Design review of a minibinder against a Phytophthora infestans RXLR effector

Target, an RXLR effector family protein or one domain of it: MGTSERVAILEFMLSTGLVPRTVVNDSLIVVITEKYLNADFVLALSKVADISPEIALEAFQKAVCVGRAEVVKVLLSRYSYPLSLKEEALKRAARTGRHGIVEEMCVGRLVSKRNK

Starting binder, 75 residues: SEEEEEEDREVIRILELLLESIRENVKSIEDLKELKKQLQKQLKKLDEKEHKFLYRFIASGIDDIEEEIEEEEEE

A model of the two together, with the target as the first chain:
């Protein structure tokens, strides 16, 4: 599992401390919508600054909408979301056959030991 | 491959914004020199054949910073 040179450069630039939080927030949303950028970019952006709850919520809803299971996995590991939101996302993923998202949502419930 | 080229293009859209923000917030010529040094380290890790667009982006950023340093030292 090699470190992607793309992610390493992103991490370097974030480590300077010279990037405004608004730019970090905007970049997070952009990464989720891009076809070829993987969840490692989401993880890198999430580590640098406290992402606002509003942005974290938007990111989760976008990731579920576009069907990016690995991004959903990262977001669930980094942020807390209302139970009702997670239940609705699980139902939507199950109805649409998005098995990867169903699996990630179920792993999160096992960790919390709440299966309702 | 086409997918790797698209990954480079997508990440460059983000890195342009980040680098611009960094350069706008750098306060001294010494900080510019350190930024250049770190970007040169990143460039050495890149295989130009595998990361053509990303390599050229970083190299161009280094060149821009060198020009800025030269302008500051002339004053």
């Amino acid at each position: 599992m090699g470190t992607s040179e793309r992610v390493a450069i992103l991490e370097f630039m974030l480590s300077t401390g010279l990037v405004p939080r608004t730019v970090v927030n905007d970049s997070l949303i952009v990464v989720i919508t891009e076809k070829y950028l993987n969840a490692d970019f989401v993880l890198a952006l999430s580590k640098v600054a406290d992402i606002s709850p509003e942005i974290a919520l938007e990111a989760f809803q976008k990731a579920v909408c576009v069907g990016r299971a690995e991004v959903v996995k990262v977001l669930l590991s980094r942020y807390s979301y209302p139970l009702s939101l997670k239940e609705e996302a699980l139902k939507r993923a199950a109805r649409t056959g998005r098995h990867g998202i169903v699996e990630e949502m179920c792993v999160g419930r096992l960790v919390s030991k709440r299966n309702k | 491959s086409e997918e790797e080229e698209e990954e480079d293009r997508e990440v460059i859209r983000i890195l342009e914004l980040l680098l611009e923000s960094i350069r706008e917030n750098v306060k001294s010529i010494e900080d510019l020199k350190e930024l250049k040094k770190q970007l040169q380290k990143q460039l050495k890790k890149l295989d130009e054949k595998e990361h053509k667009f990303l390599y050229r982006f970083i190299a161009s950023g280094i060149d821009d910073i060198e020009e800025e340093i030269e302008e500051e030292e002339e004053e």

The site centred on a hydrophobic helical face of the target formed by Ile9, Leu10, Phe12 and Met13. Target Arg6 and a loop bearing Glu34, Tyr36 and Leu37 lay toward one end, and target Leu18, Val19, Pro20 and Val23 toward the other. The binder's first helix ran the length of this surface, while its second and third helices and the loop between them covered target Ile9 and Phe12. All structures and binding outcomes here were predictions from a modelled interface, not measurements.

Each candidate was made from the current lead, initially the starting binder, and its substitutions were carried forward only where stated.

1. E6D+L17Y+L35W changed binder Glu6, which lay against target Tyr36, Leu17, which grazed target Val23, and Leu35, which rested on target Phe12. The modelled interface deteriorated sharply, and the binder could not be placed reliably. Tryptophan may have been too bulky beside target Phe12, although its effect was not isolated.

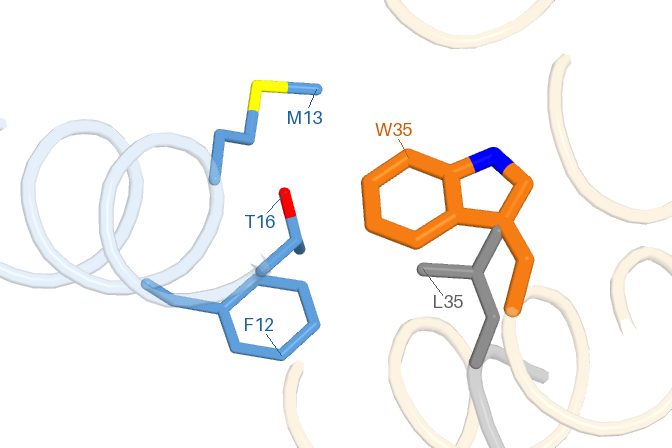
L35W is shown with target Phe12, Met13 and Thr16, with the old side chain gray, the new one orange and target residues blue. Only one of the repeated predictions is pictured each time, with dashes for its possible hydrogen bonds; some don't hold up in repeat predictions, and the text doesn't count them.

2. In D8K+Q42D, binder Asp8 had formed a salt bridge with target Arg6, and Gln42 had leaned on target Ile9. The modelled interaction became far weaker, with no dependable pose. Lysine could have repelled the arginine, and aspartate would have brought a charge to a hydrophobic surface.

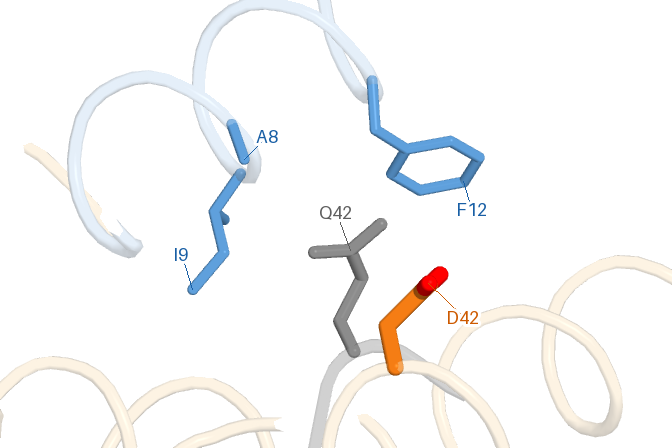
Q42D is overlaid on the earlier design's pose beside target Ala8, Ile9 and Phe12.

3. S21N+Q42D+H51E replaced binder Ser21, which brushed the patch around target Pro20, Gln42 on target Ile9, and His51, hydrogen-bonded to target Arg6. The modelled interface deteriorated. Asn21 settled against target Pro20 and Val23, but Asp42 only grazed target Phe12 and Glu51 only target Glu5. The contacts surrendered by the new acids probably outweighed the packing gained.

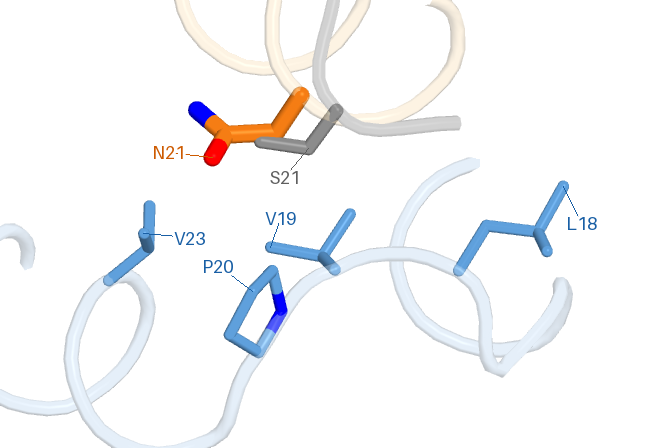
S21N appears with target Leu18, Val19, Pro20 and Val23.

4. E6W+S21I enlarged binder Glu6, on target Tyr36, and Ser21, near target Pro20. A much weaker modelled interaction followed. Trp6 still met target Tyr36 and Ile21 reached target Val23, but binder Glu3, Glu4 and Glu10 lost contacts with target Tyr36, Arg6 and Glu34, respectively. The tryptophan may have displaced the start of the first helix.

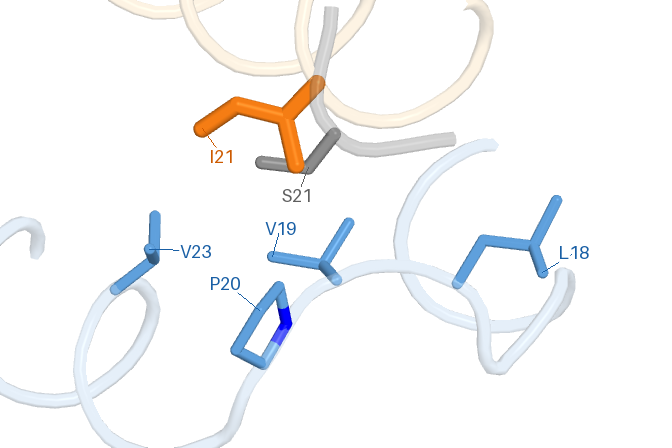
S21I is drawn beside target Leu18, Val19, Pro20 and Val23.

5. V11L+L15Q+L19I altered the first helix's hydrophobic face, where Val11 touched target Arg6 and Phe41, Leu15 touched target Ile9, Leu10 and Met13, and Leu19 touched target Met13. The modelled interface deteriorated greatly. Leu11 and Ile19 kept those partners, but Gln15 retained only target Met13, and binder Glu4 and Glu10 lost hydrogen bonds. A polar amide in the hydrophobic centre was the likeliest cause.

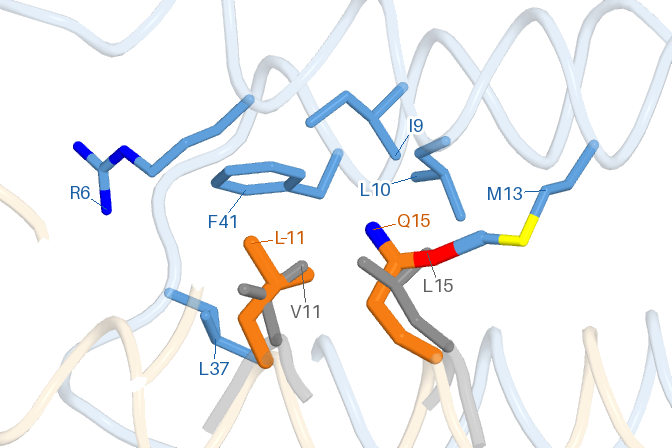
L15Q and V11L are shown among target Arg6, Ile9, Leu10, Met13, Leu37 and Phe41.

6. Before E7L+V11A+L54K, binder Glu7 had paired with target Arg6 and touched Tyr36, Val11 had met target Arg6 and Phe41, and Leu54 had covered target Ile9. The modelled interaction got much weaker, leaving the binder's position uncertain. Reduced packing at position 11, a charge beside target Ile9 and lost polarity at position 7 could all have contributed.

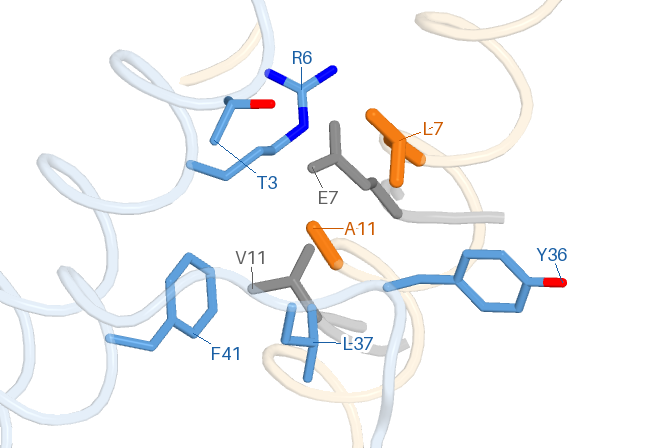
E7L and V11A appear with target Arg6, Tyr36, Leu37 and Phe41.

7. R13M+L15I exchanged binder Arg13, salt-bridged to target Glu34, and Leu15, seated on target Ile9, Leu10 and Met13. The modelled interface was essentially unchanged. Binder Met13 lay against target Glu34, and Ile15 kept the leucine's partners. The salt bridge therefore seemed dispensable, and position 15 appeared to accept another aliphatic residue of equal size.

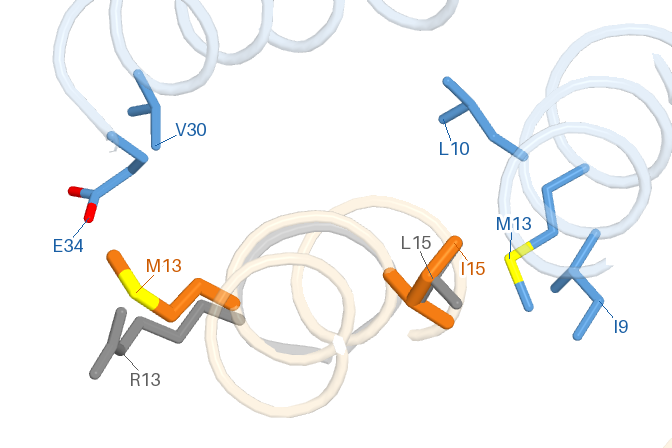
L15I and R13M are drawn with target Ile9, Leu10, Met13, Val30 and Glu34.

8. E6D+K45E+L46F changed binder Glu6 on target Tyr36, Lys45 at the fringe of target Glu5, and Leu46 on target Glu5 and Ile9. The modelled interaction held about level. Each new residue kept its predecessor's contacts, although binder Leu54 came away from target Ile9, a loss the larger Phe46 may have offset. This also made E6D an unlikely cause of the first candidate's result.

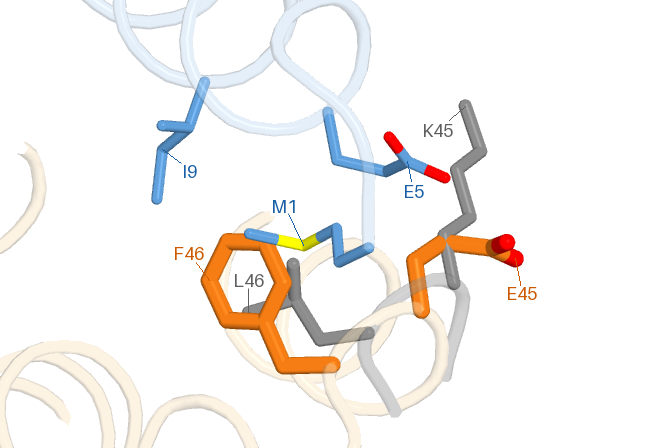
L46F and K45E are shown near target Met1, Glu5 and Ile9.

9. E10L+L18F replaced binder Glu10, which hydrogen-bonded to the backbone of target Lys35, Tyr36 and Leu37 but sat near the like-charged Glu34, and binder Leu18, on target Met13 and Val19. There was little net change in the modelled interface. Binder Leu10 kept the loop packing without the hydrogen bonds, while Phe18 additionally reached target Leu10, Leu14, Val23, Ser27 and Leu45. Gains and losses may have cancelled.

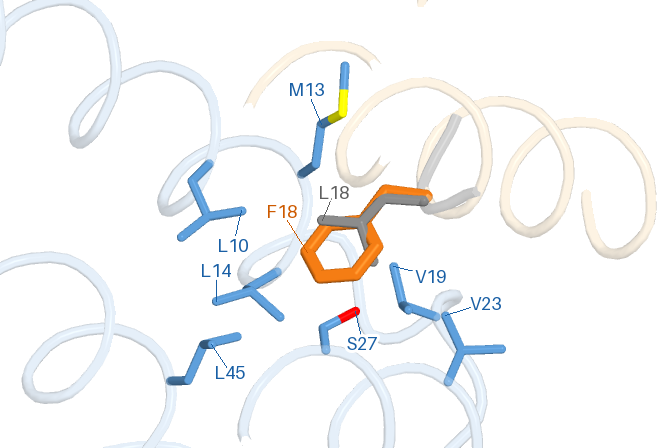
L18F is shown among target Leu10, Met13, Leu14, Val19, Val23, Ser27 and Leu45.

10. E7P+Q38M substituted binder Glu7, a partner of target Arg6 and Tyr36, and Gln38, which lay on target Phe12. The modelled interface deteriorated severely, and no trustworthy pose emerged. Proline lacks the backbone amide hydrogen that helices use, so it plausibly distorted the first helix.

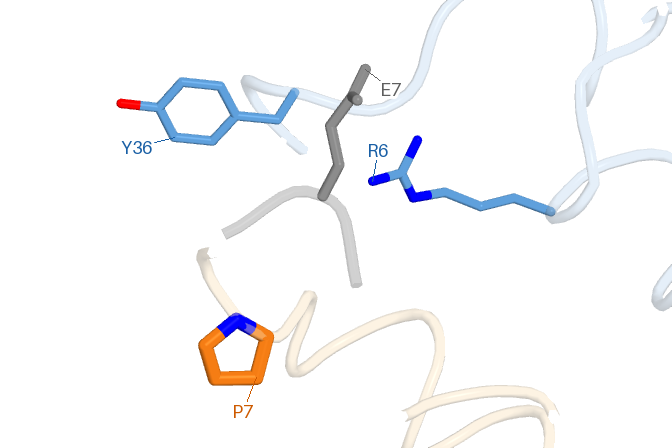
E7P is superimposed on the earlier design's pose near target Arg6 and Tyr36.

11. In E4S+L54Q, binder Glu4 had made a backbone hydrogen bond with target Arg6, and Leu54 had covered target Ile9. The modelled interaction came out far weaker. Ser4 made no lasting contact, Gln54 stayed on target Ile9, and binder Glu10 lost its hydrogen bonds to the target loop. Either a loosened helix end or a polar cover for the isoleucine could have been responsible.

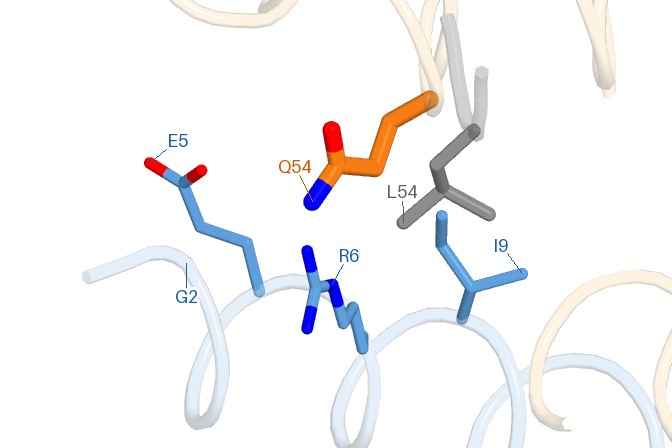
L54Q appears beside target Gly2, Glu5, Arg6 and Ile9.

12. E6M+E7R+E10A replaced binder Glu6 on target Tyr36, Glu7 on target Arg6 and Tyr36, and Glu10 on the loop around target Glu34. The modelled interface improved, and this candidate became the current lead. Met6 and Arg7 kept the earlier packing, Ala10 fitted against target Glu34 and Leu37, and binder Glu4 took up a salt bridge with target Arg6 in place of Glu7. Relief of repulsion near target Glu34 may have outweighed the lost hydrogen bonds, though no substitution could be credited alone.

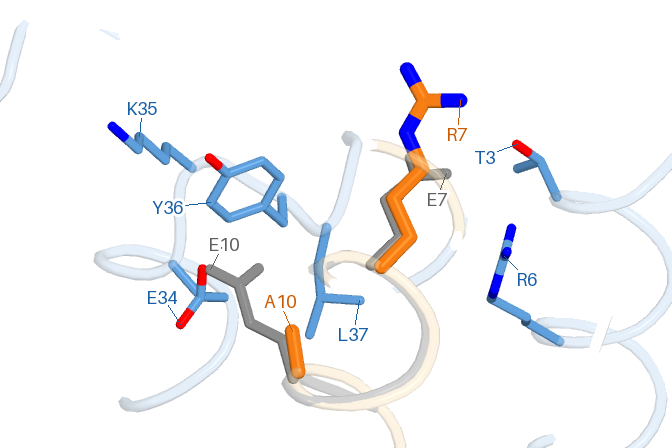
E10A and E7R are drawn with target Arg6, Glu34, Lys35, Tyr36 and Leu37.

13. R7N+L17R+L46F changed binder Arg7 on target Arg6 and Tyr36, Leu17 near target Val23, and Leu46 on target Glu5 and Ile9. The modelled interaction stayed comparable to that of the current lead. Asn7 kept only target Arg6, Arg17 met target Val23, and Phe46 preserved its contacts as binder Leu54 again left target Ile9. Position 7 apparently did not require arginine.

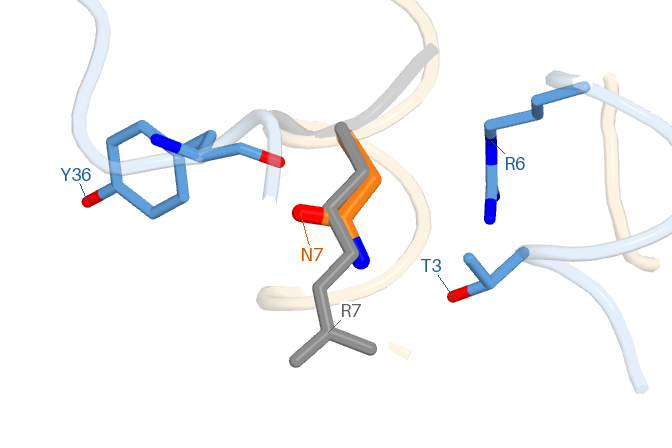
R7N is shown with target Thr3, Arg6 and Tyr36.

14. R7L+I58V altered binder Arg7, against target Arg6 and Tyr36, and Ile58, which now only skimmed target Ile9 and Met13. The modelled interaction got weaker. Leu7 touched target Arg6 and traded Tyr36 for Leu37, Val58 skimmed only target Ile9, and binder Ser21 lost its packing against target Pro20. Leucine may have suited this polar edge poorly, or valine may have been too short.

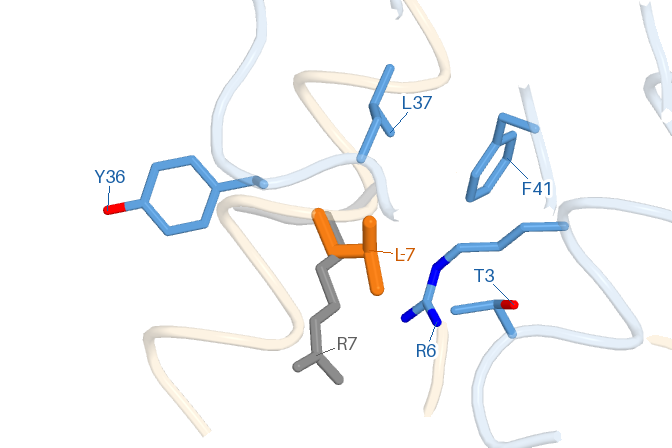
R7L appears among target Arg6, Tyr36, Leu37 and Phe41.

15. R7L+L19R+I58S changed the same two binder residues along with Leu19, which rested on target Met13. The deterioration of the modelled interface was large. Leu7 met only target Arg6, Arg19 scarcely reached target Met13, Ser58 had no stable partner, and binder Glu4 lost its backbone hydrogen bond. Since the previous candidate shared R7L, the extra loss probably came from polar residues facing the hydrophobic centre.

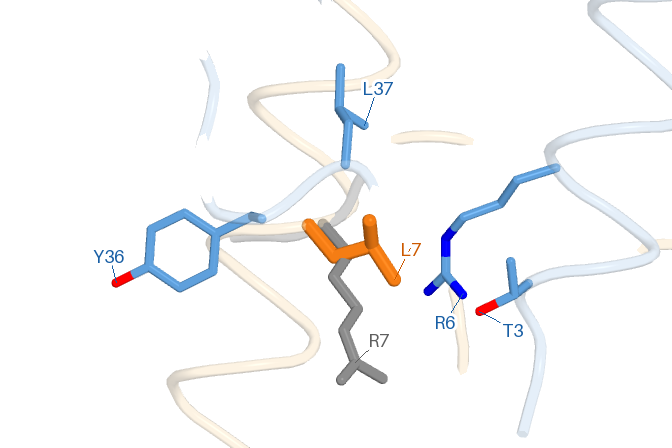
R7L is drawn beside target Thr3, Arg6, Tyr36 and Leu37.

16. Before E3H+E4L+L54R, binder Glu3 had brushed target Tyr36, Glu4 had held target Arg6 by a salt bridge and a backbone hydrogen bond, and Leu54 had covered target Ile9. The modelled interaction became much weaker, without a reliable placement. Removing an acid and adding an arginine near target Arg6 probably made the local charges less compatible.

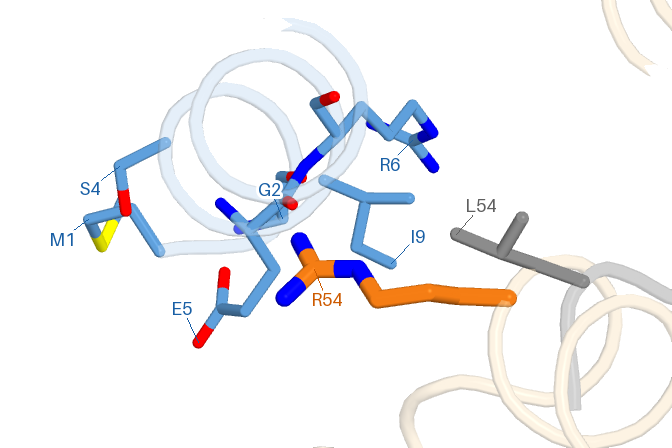
L54R is overlaid on the earlier design's pose near target Glu5, Arg6 and Ile9.

17. D8Q+S21N replaced binder Asp8, salt-bridged to target Arg6, and Ser21, against target Pro20. The modelled interaction got stronger, making this the current lead. Gln8 lay along target Arg6, and Asn21 spanned target Pro20 and Val23, as in candidate 3. Binder Leu17 also reached target Val23, and Glu50 gained a backbone hydrogen bond with target Arg6, while Glu4 lost its own and Arg7 left that residue. The benefit could have come from either end of the site.

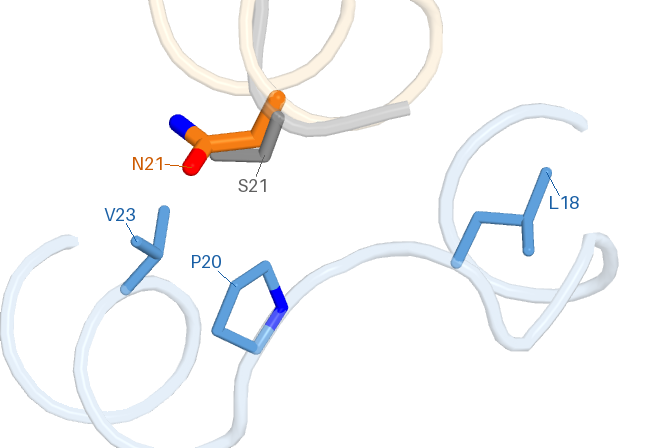
S21N is shown beside target Leu18, Pro20 and Val23.

18. A10L+E50M changed binder Ala10, against target Glu34 and Leu37, and Glu50, with its backbone hydrogen bond to target Arg6. The modelled interface deteriorated steeply, and the pose became too uncertain for contacts to explain why. Leucine at position 10 had been tolerated in candidate 9, so E50M or the leucine's altered surroundings may have mattered.

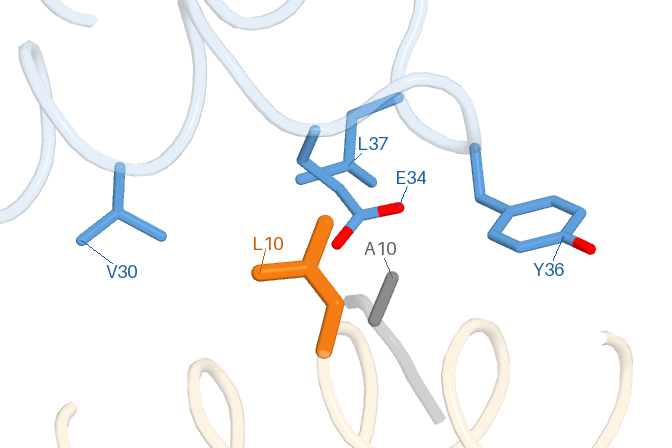
A10L is superimposed on the earlier design's pose with target Val30, Glu34, Tyr36 and Leu37.

The best design was candidate 17, carrying E6M+E7R+D8Q+E10A+S21N. Its modelled interaction was far stronger than the starting binder's, and its interface was predicted with confidence.

Final sequence: SEEEEMRQRAVIRILELLLENIRENVKSIEDLKELKKQLQKQLKKLDEKEHKFLYRFIASGIDDIEEEIEEEEEE

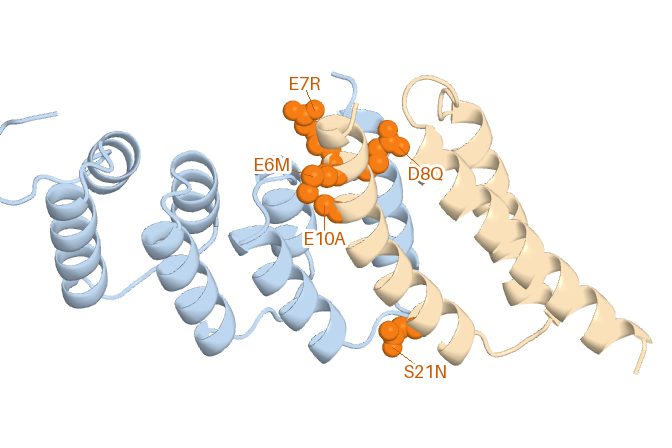
The whole final complex is shown with the target pale blue, the binder pale orange and side chains that differ from the start as orange spheres.

The predictions favored a hydrophobic stripe at binder positions 11, 14, 15, 18, 19 and 22, centred on target Met13. Binder Leu35 and Leu39 on target Phe12, and Leu46, Leu54 and Ile58 on target Ile9, completed that core. Isoleucine at 15 and phenylalanine at 18 or 46 were tolerated without evident gain.

At the binder's edges, the predictions favored methionine at 6, a polar residue at 7 and alanine at 10 facing the target's Glu34 loop, with asparagine at 21 over target Pro20 and Val23. They also favored surrounding target Arg6 with binder Glu4, Gln8, Glu50 and His51. They disfavored candidates with polar or charged residues at binder positions 15, 19, 54 or 58, aspartate at 42, lysine at 8, leucine or proline at 7, tryptophan at 6 or 35, or a replacement for Glu4. Because substitutions always came in groups, each single-position preference remained an inference.